A tyrosine on one of the target's strands lay at the heart of this site, among hydrophobic side chains and near a pair of helical segments. The target was a putative sugar-phosphate nucleotidyl transferase from Prochlorococcus marinus, and the binder was a nanobody. All structures and outcomes here were computed, not measured.

Target sequence: MKNEYKALLLSAGLGTRLRPLTNDIPKCLVEINNKPILHMWLDKLQNLEINSVLINTHYLANKVYESIQRWNSKNLKVYTIYEKELIGTAGTLINNLSFFKGSKGLILHADNVTDDDLKELIKAHKNRPSKALITMLTFETENPEQCGVIELDNNNLVKGFYEKISNPPTKLANGAIYAFDEDFIEYLSNFNLEHGDISLDIIPKINGRIFTYKTNSNFIDIGTHTNLKKARELWK

Starting nanobody: QVQLQESGGGLVQPGGSLRLSCAASGSDIPIGTMGWYRQPPGKQREWVATIKLYGRPKYADSVKGRFAISRDNAKNTVYLQMNDLKPEDTAVYYCNAKQFDHESWGQGTQVTVSS

Numbering runs sequentially along each chain, without an antibody scheme. At the start, the binder's Ile29 and Pro30 in CDR1 rested on the target's Tyr79 and Lys101, respectively. CDR2 lay against the helices, and CDR3 met the strands.

## Variant 1: R56K + F100L

R56K + F100L was annotated as affinity-enhancing in the prediction and became the running best. In CDR3, Phe100 had touched the target's Leu54, Tyr79, Ile81 and Phe99, while the smaller leucine kept only the first two. Neither residue at CDR2 position 56 made steady contact. Elsewhere, the binder's Pro30 reached target Ser98 and its Tyr54 gained a hydrogen bond to Glu182, but its Asp101 lost Thr80. The binder may have settled differently, though neither edit could be credited alone.

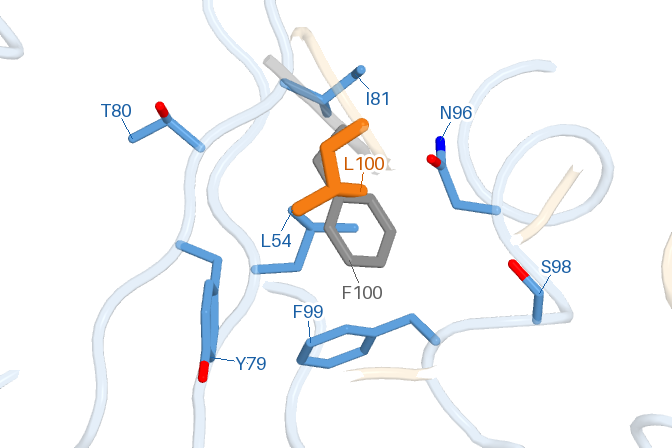
F100L is shown with the old side chain gray, the new one orange, and target residues including Leu54, Tyr79 and Ile81 blue. In every panel, a dashed line is a polar contact in that particular model; the text goes by what most predictions agree on, which may be fewer bonds.

## Variant 2: L100F + D101Y

Predicted binding with L100F + D101Y worsened sharply. No reliable pose emerged. In CDR3, Leu100 had rested on the target's Leu54 and Tyr79, while Asp101 touched Ile81 and Tyr82 and hydrogen-bonded to the latter's backbone. Since phenylalanine had been accommodated at the start, replacing the small acid with a bulky ring was the likelier problem.

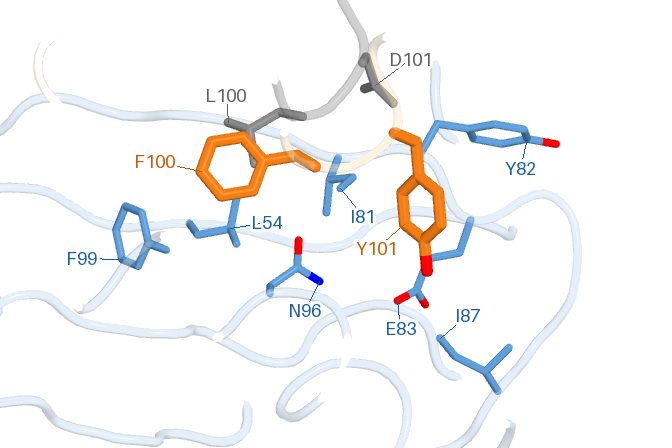
L100F + D101Y is shown near target Leu54, Ile81 and Tyr82.

## Variant 3: P30L

Modelled with the target, P30L seemed a far weaker binder. Pro30 had lain against the target's Ser98 and Lys101, and the leucine variant could not be placed confidently. Proline restricts the backbone, so it may have held CDR1 in a useful shape.

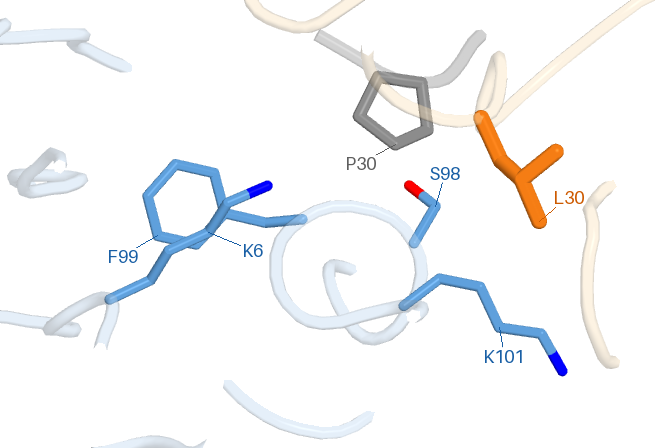
P30L is shown beside target Ser98, Phe99 and Lys101.

## Variant 4: P30Y

P30Y was predicted to be strongly affinity-lowering. An aromatic ring at the same CDR1 position also left the pose uncertain. Both replacements were larger and less constrained than proline, so crowding near target Ser98 and Lys101 or a looser loop could have been responsible.

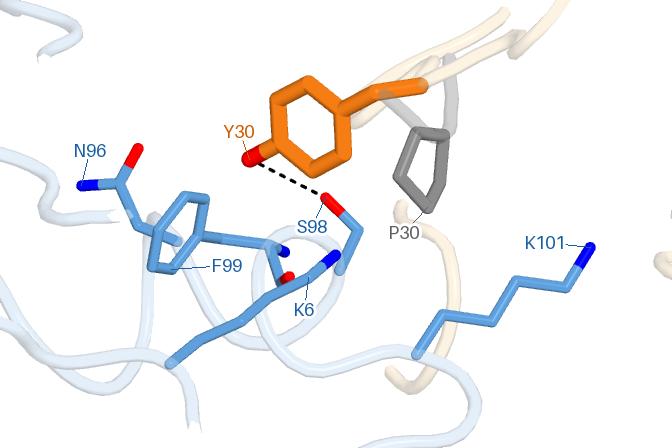
P30Y is shown beside target Lys6, Ser98 and Lys101.

## Variant 5: Y54I + L100T

With Y54I + L100T, computed binding fell steeply. The binder's Tyr54, in CDR2, had covered the target's Leu97, Ser98, Ile185 and Ser189 and hydrogen-bonded to Glu182. Isoleucine lacks both its ring and its hydroxyl, while threonine offers target Leu54 and Tyr79 less hydrophobic surface than leucine. Either change might explain why no dependable pose remained.

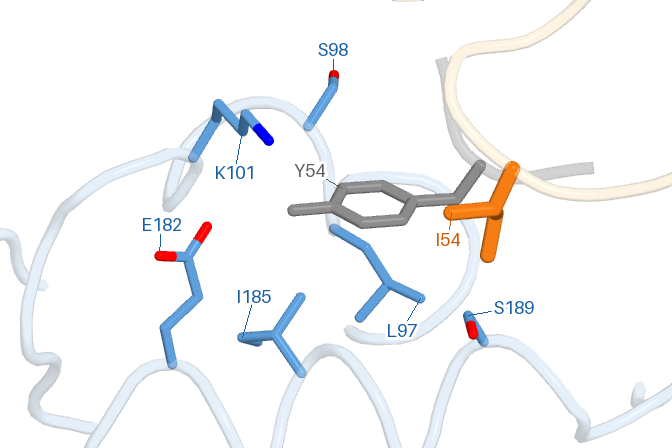
Y54I, laid onto the earlier design's pose, is shown near target Leu97, Glu182 and Ile185.

## Variant 6: Q99V

The modelled Q99V variant appeared to bind more strongly and became the running best. Neither glutamine nor valine at this CDR3 position touched the target steadily, and the binder's Asp101 stopped packing against target Tyr82. Contacts did not explain the gain. Valine favors an extended backbone and may have steadied the loop.

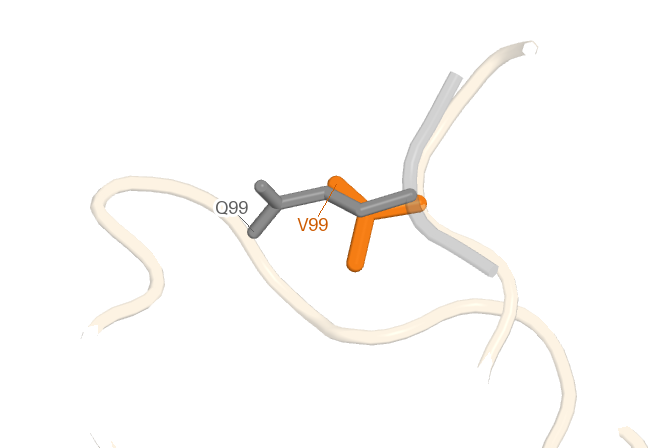
Q99V is shown with no target residue close enough to be drawn.

## Variant 7: L100F + D101T

L100F + D101T was annotated as markedly lowering predicted affinity. Leu100 had been touching the target's Leu54, Tyr79 and Ile81, with Asp101 hydrogen-bonded to the backbone of Tyr82. The variant yielded no trustworthy pose. Threonine is small and polar but lacks a carboxylate, which may have mattered, although the phenylalanine clouded that reading.

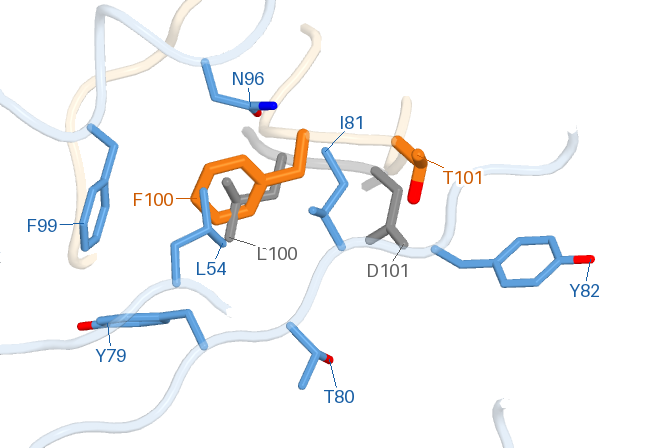
L100F + D101T is shown near target Tyr79, Ile81 and Tyr82.

## Variant 8: D28E + Y54Q

Binding with D28E + Y54Q was expected to be much worse. Asp28 in CDR1 had only grazed target Tyr79, whereas the binder's Tyr54 had spread across the helices. Glutamine can form hydrogen bonds but offers no broad ring to target Leu97 and Ile185. That made it the more plausible cause of the unresolved pose.

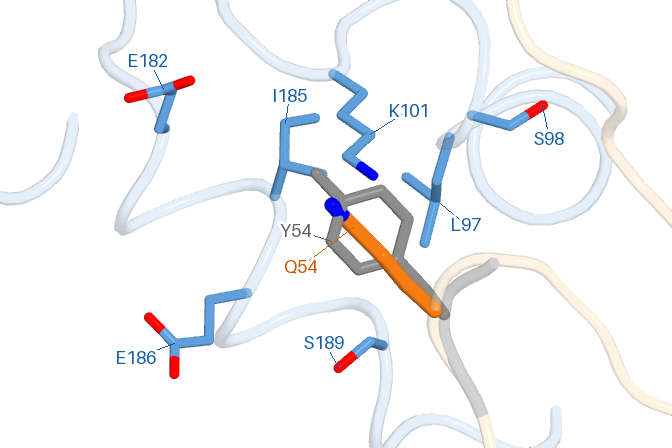
Y54Q is shown near target Leu97, Glu182, Ile185 and Ser189.

## Variant 9: L53Q + L100F

In the modelled complex, L53Q + L100F looked considerably weaker. Leu53 in CDR2 had leaned on the target's Ser98 and Lys101, and polar glutamine may have suited the lysine's hydrocarbon stem poorly. Phenylalanine also changed the CDR3 contact with Tyr79 and its neighbors, and without a credible pose the effects could not be separated.

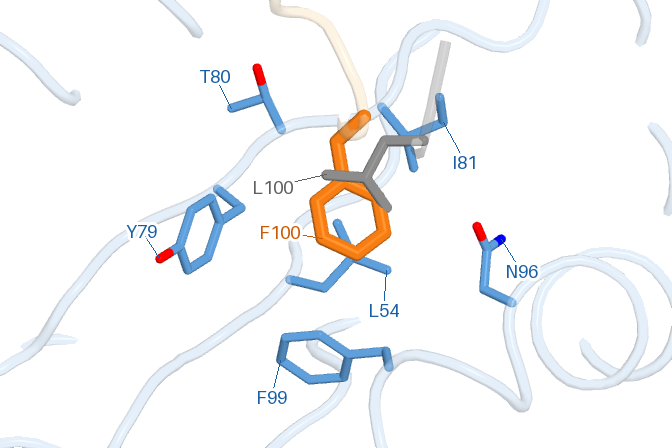
L100F is shown near target Leu54, Tyr79, Ile81 and Phe99.

## Variant 10: I29V + V99Q

I29V + V99Q came out as strongly affinity-lowering in the prediction. It shortened the CDR1 side chain resting on target Tyr79 and undid the earlier gain at binder position 99. No convincing pose was found, a result the contacts did not account for, since earlier designs had docked with glutamine there.

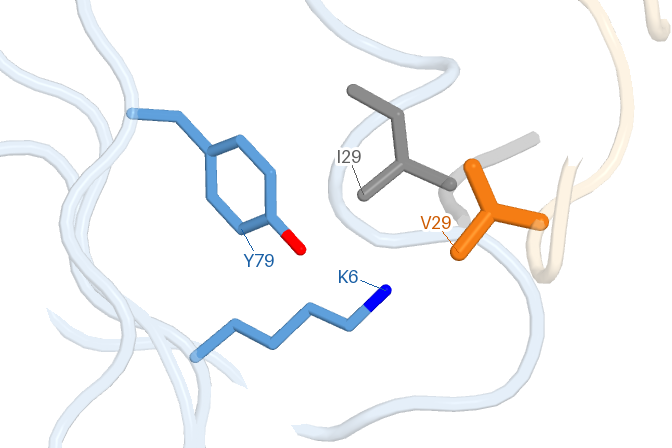
I29V, laid onto the earlier design's pose, is shown near target Lys6 and Tyr79.

## Variant 11: P30T + D101E

Predicted binding with P30T + D101E deteriorated greatly. Threonine removed the proline ring beside target Ser98 and Lys101. Glutamate kept the charge of the binder's Asp101 but lengthened its reach, perhaps spoiling the hydrogen bond to target Tyr82's backbone. The pose was too uncertain to tell.

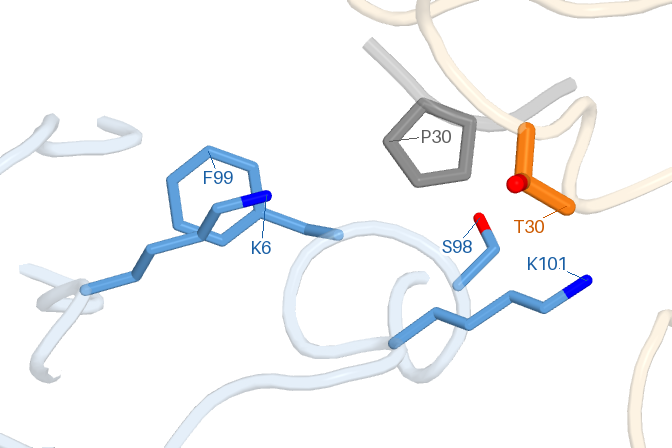
P30T is shown beside target Ser98, Phe99 and Lys101.

## Variant 12: Y54R + L100Y

Y54R + L100Y was modelled as a much weaker binder. Arginine put a flexible, charged chain where a ring had covered target Leu97 and Ile185, and tyrosine brought bulk and a hydroxyl toward Leu54, Tyr79 and Ile81. Either could have disturbed hydrophobic packing, and the complex did not settle into a reliable arrangement.

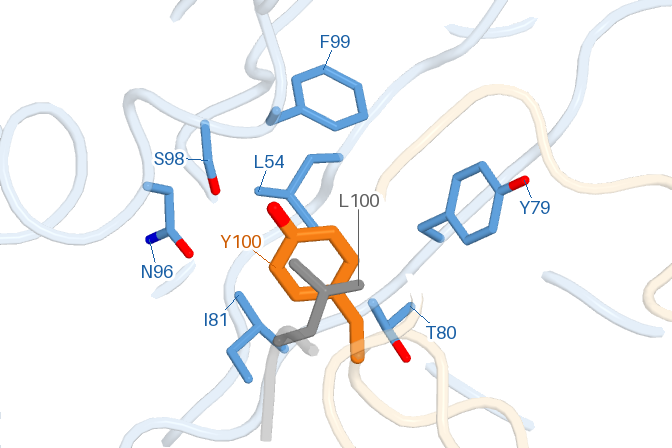
L100Y is shown near target Leu54, Tyr79 and Ile81.

## Variant 13: I29V + L53F

I29V + L53F was predicted to be affinity-enhancing and became the running best. Val29 kept isoleucine's contact with target Tyr79 and added Phe99. Phe53 met Ser98 and Lys101 as leucine had, perhaps with a broader face. The binder's Asp28 now packed against Tyr79 and its Asp101 against Tyr82, while its Tyr54 lost the hydrogen bond to Glu182. Valine at position 29 was evidently acceptable in this company, but credit stayed with the pair.

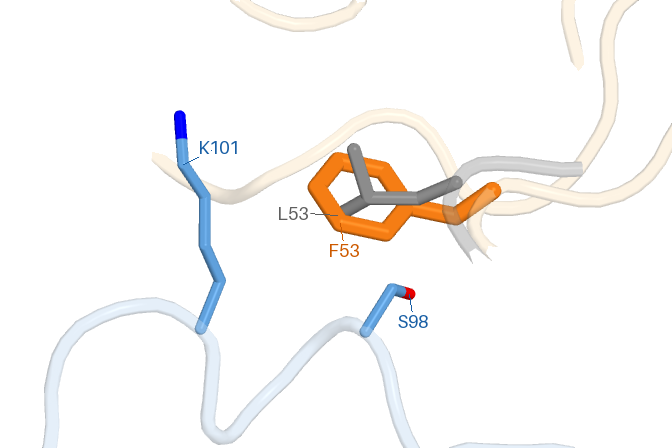
L53F is shown against target Ser98 and Lys101.

## Variant 14: F53I + L100I

With F53I + L100I, modelled binding dropped heavily. Phe53 had lain on the target's Ser98 and Lys101, and Leu100 on Leu54 and Tyr79. Both positions stayed hydrophobic, yet no pose was well supported. Isoleucine branches close to the backbone, so shape may have mattered at either one.

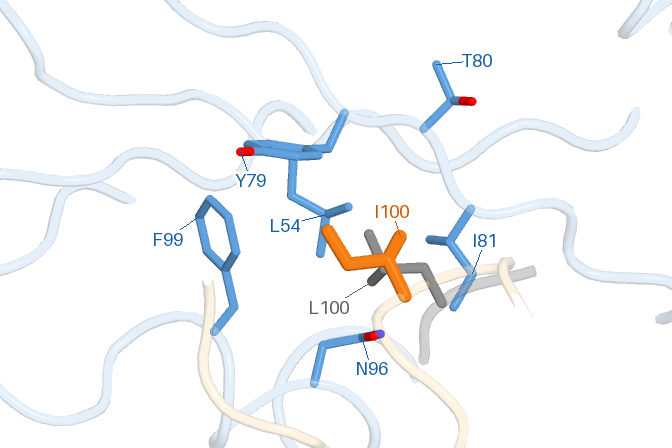
L100I is shown near target Leu54, Tyr79 and Ile81.

## Variant 15: G32N + F53L

The modelled G32N + F53L variant seemed a weaker binder. In CDR1, Asn32 packed against target Ser98, which glycine had merely brushed. Leu53 kept phenylalanine's partners, and the binder's Tyr54 regained its hydrogen bond to Glu182. The added contacts did not explain the decline, which may have reflected the lost ring or glycine's lost flexibility.

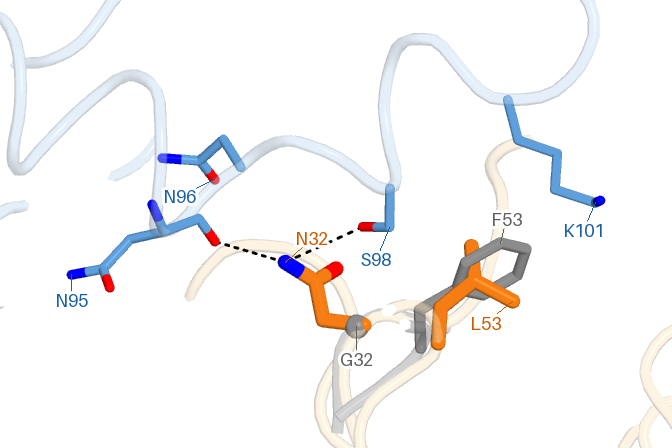
G32N + F53L is shown near target Asn96, Ser98 and Lys101.

## What the predictions favor

The overall best was variant 13, carrying I29V + L53F + R56K + Q99V + F100L. It was predicted to bind far better than the start, with moderate confidence in its interface. In this model, the binder's Lys56 also hydrogen-bonded to the backbone of target Ser189 and Phe191.

Final nanobody: QVQLQESGGGLVQPGGSLRLSCAASGSDVPIGTMGWYRQPPGKQREWVATIKFYGKPKYADSVKGRFAISRDNAKNTVYLQMNDLKPEDTAVYYCNAKVLDHESWGQGTQVTVSS

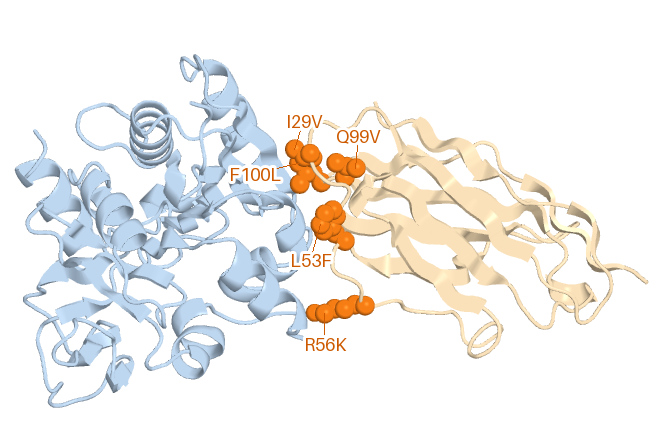
The final complex is shown with the target pale blue, the binder pale orange, and side chains that differ from the start as orange spheres.

On the strand side, the predictions favored modest hydrophobic side chains around the target's Tyr79, namely the binder's Val29 and Leu100, with Asp101 bonding to the backbone of target Tyr82. On the helical side, they favored rings: the binder's Pro30 and Phe53 at target Ser98, and its Tyr54 across Leu97 and Ile185. Valine was preferred at binder position 99 despite making no steady contact.

The clearest thing to avoid was replacing the binder's Pro30 with a larger residue. Replacing its Tyr54 or Asp101, or moving away from Leu100, also fared badly, though those edits were only tested in pairs.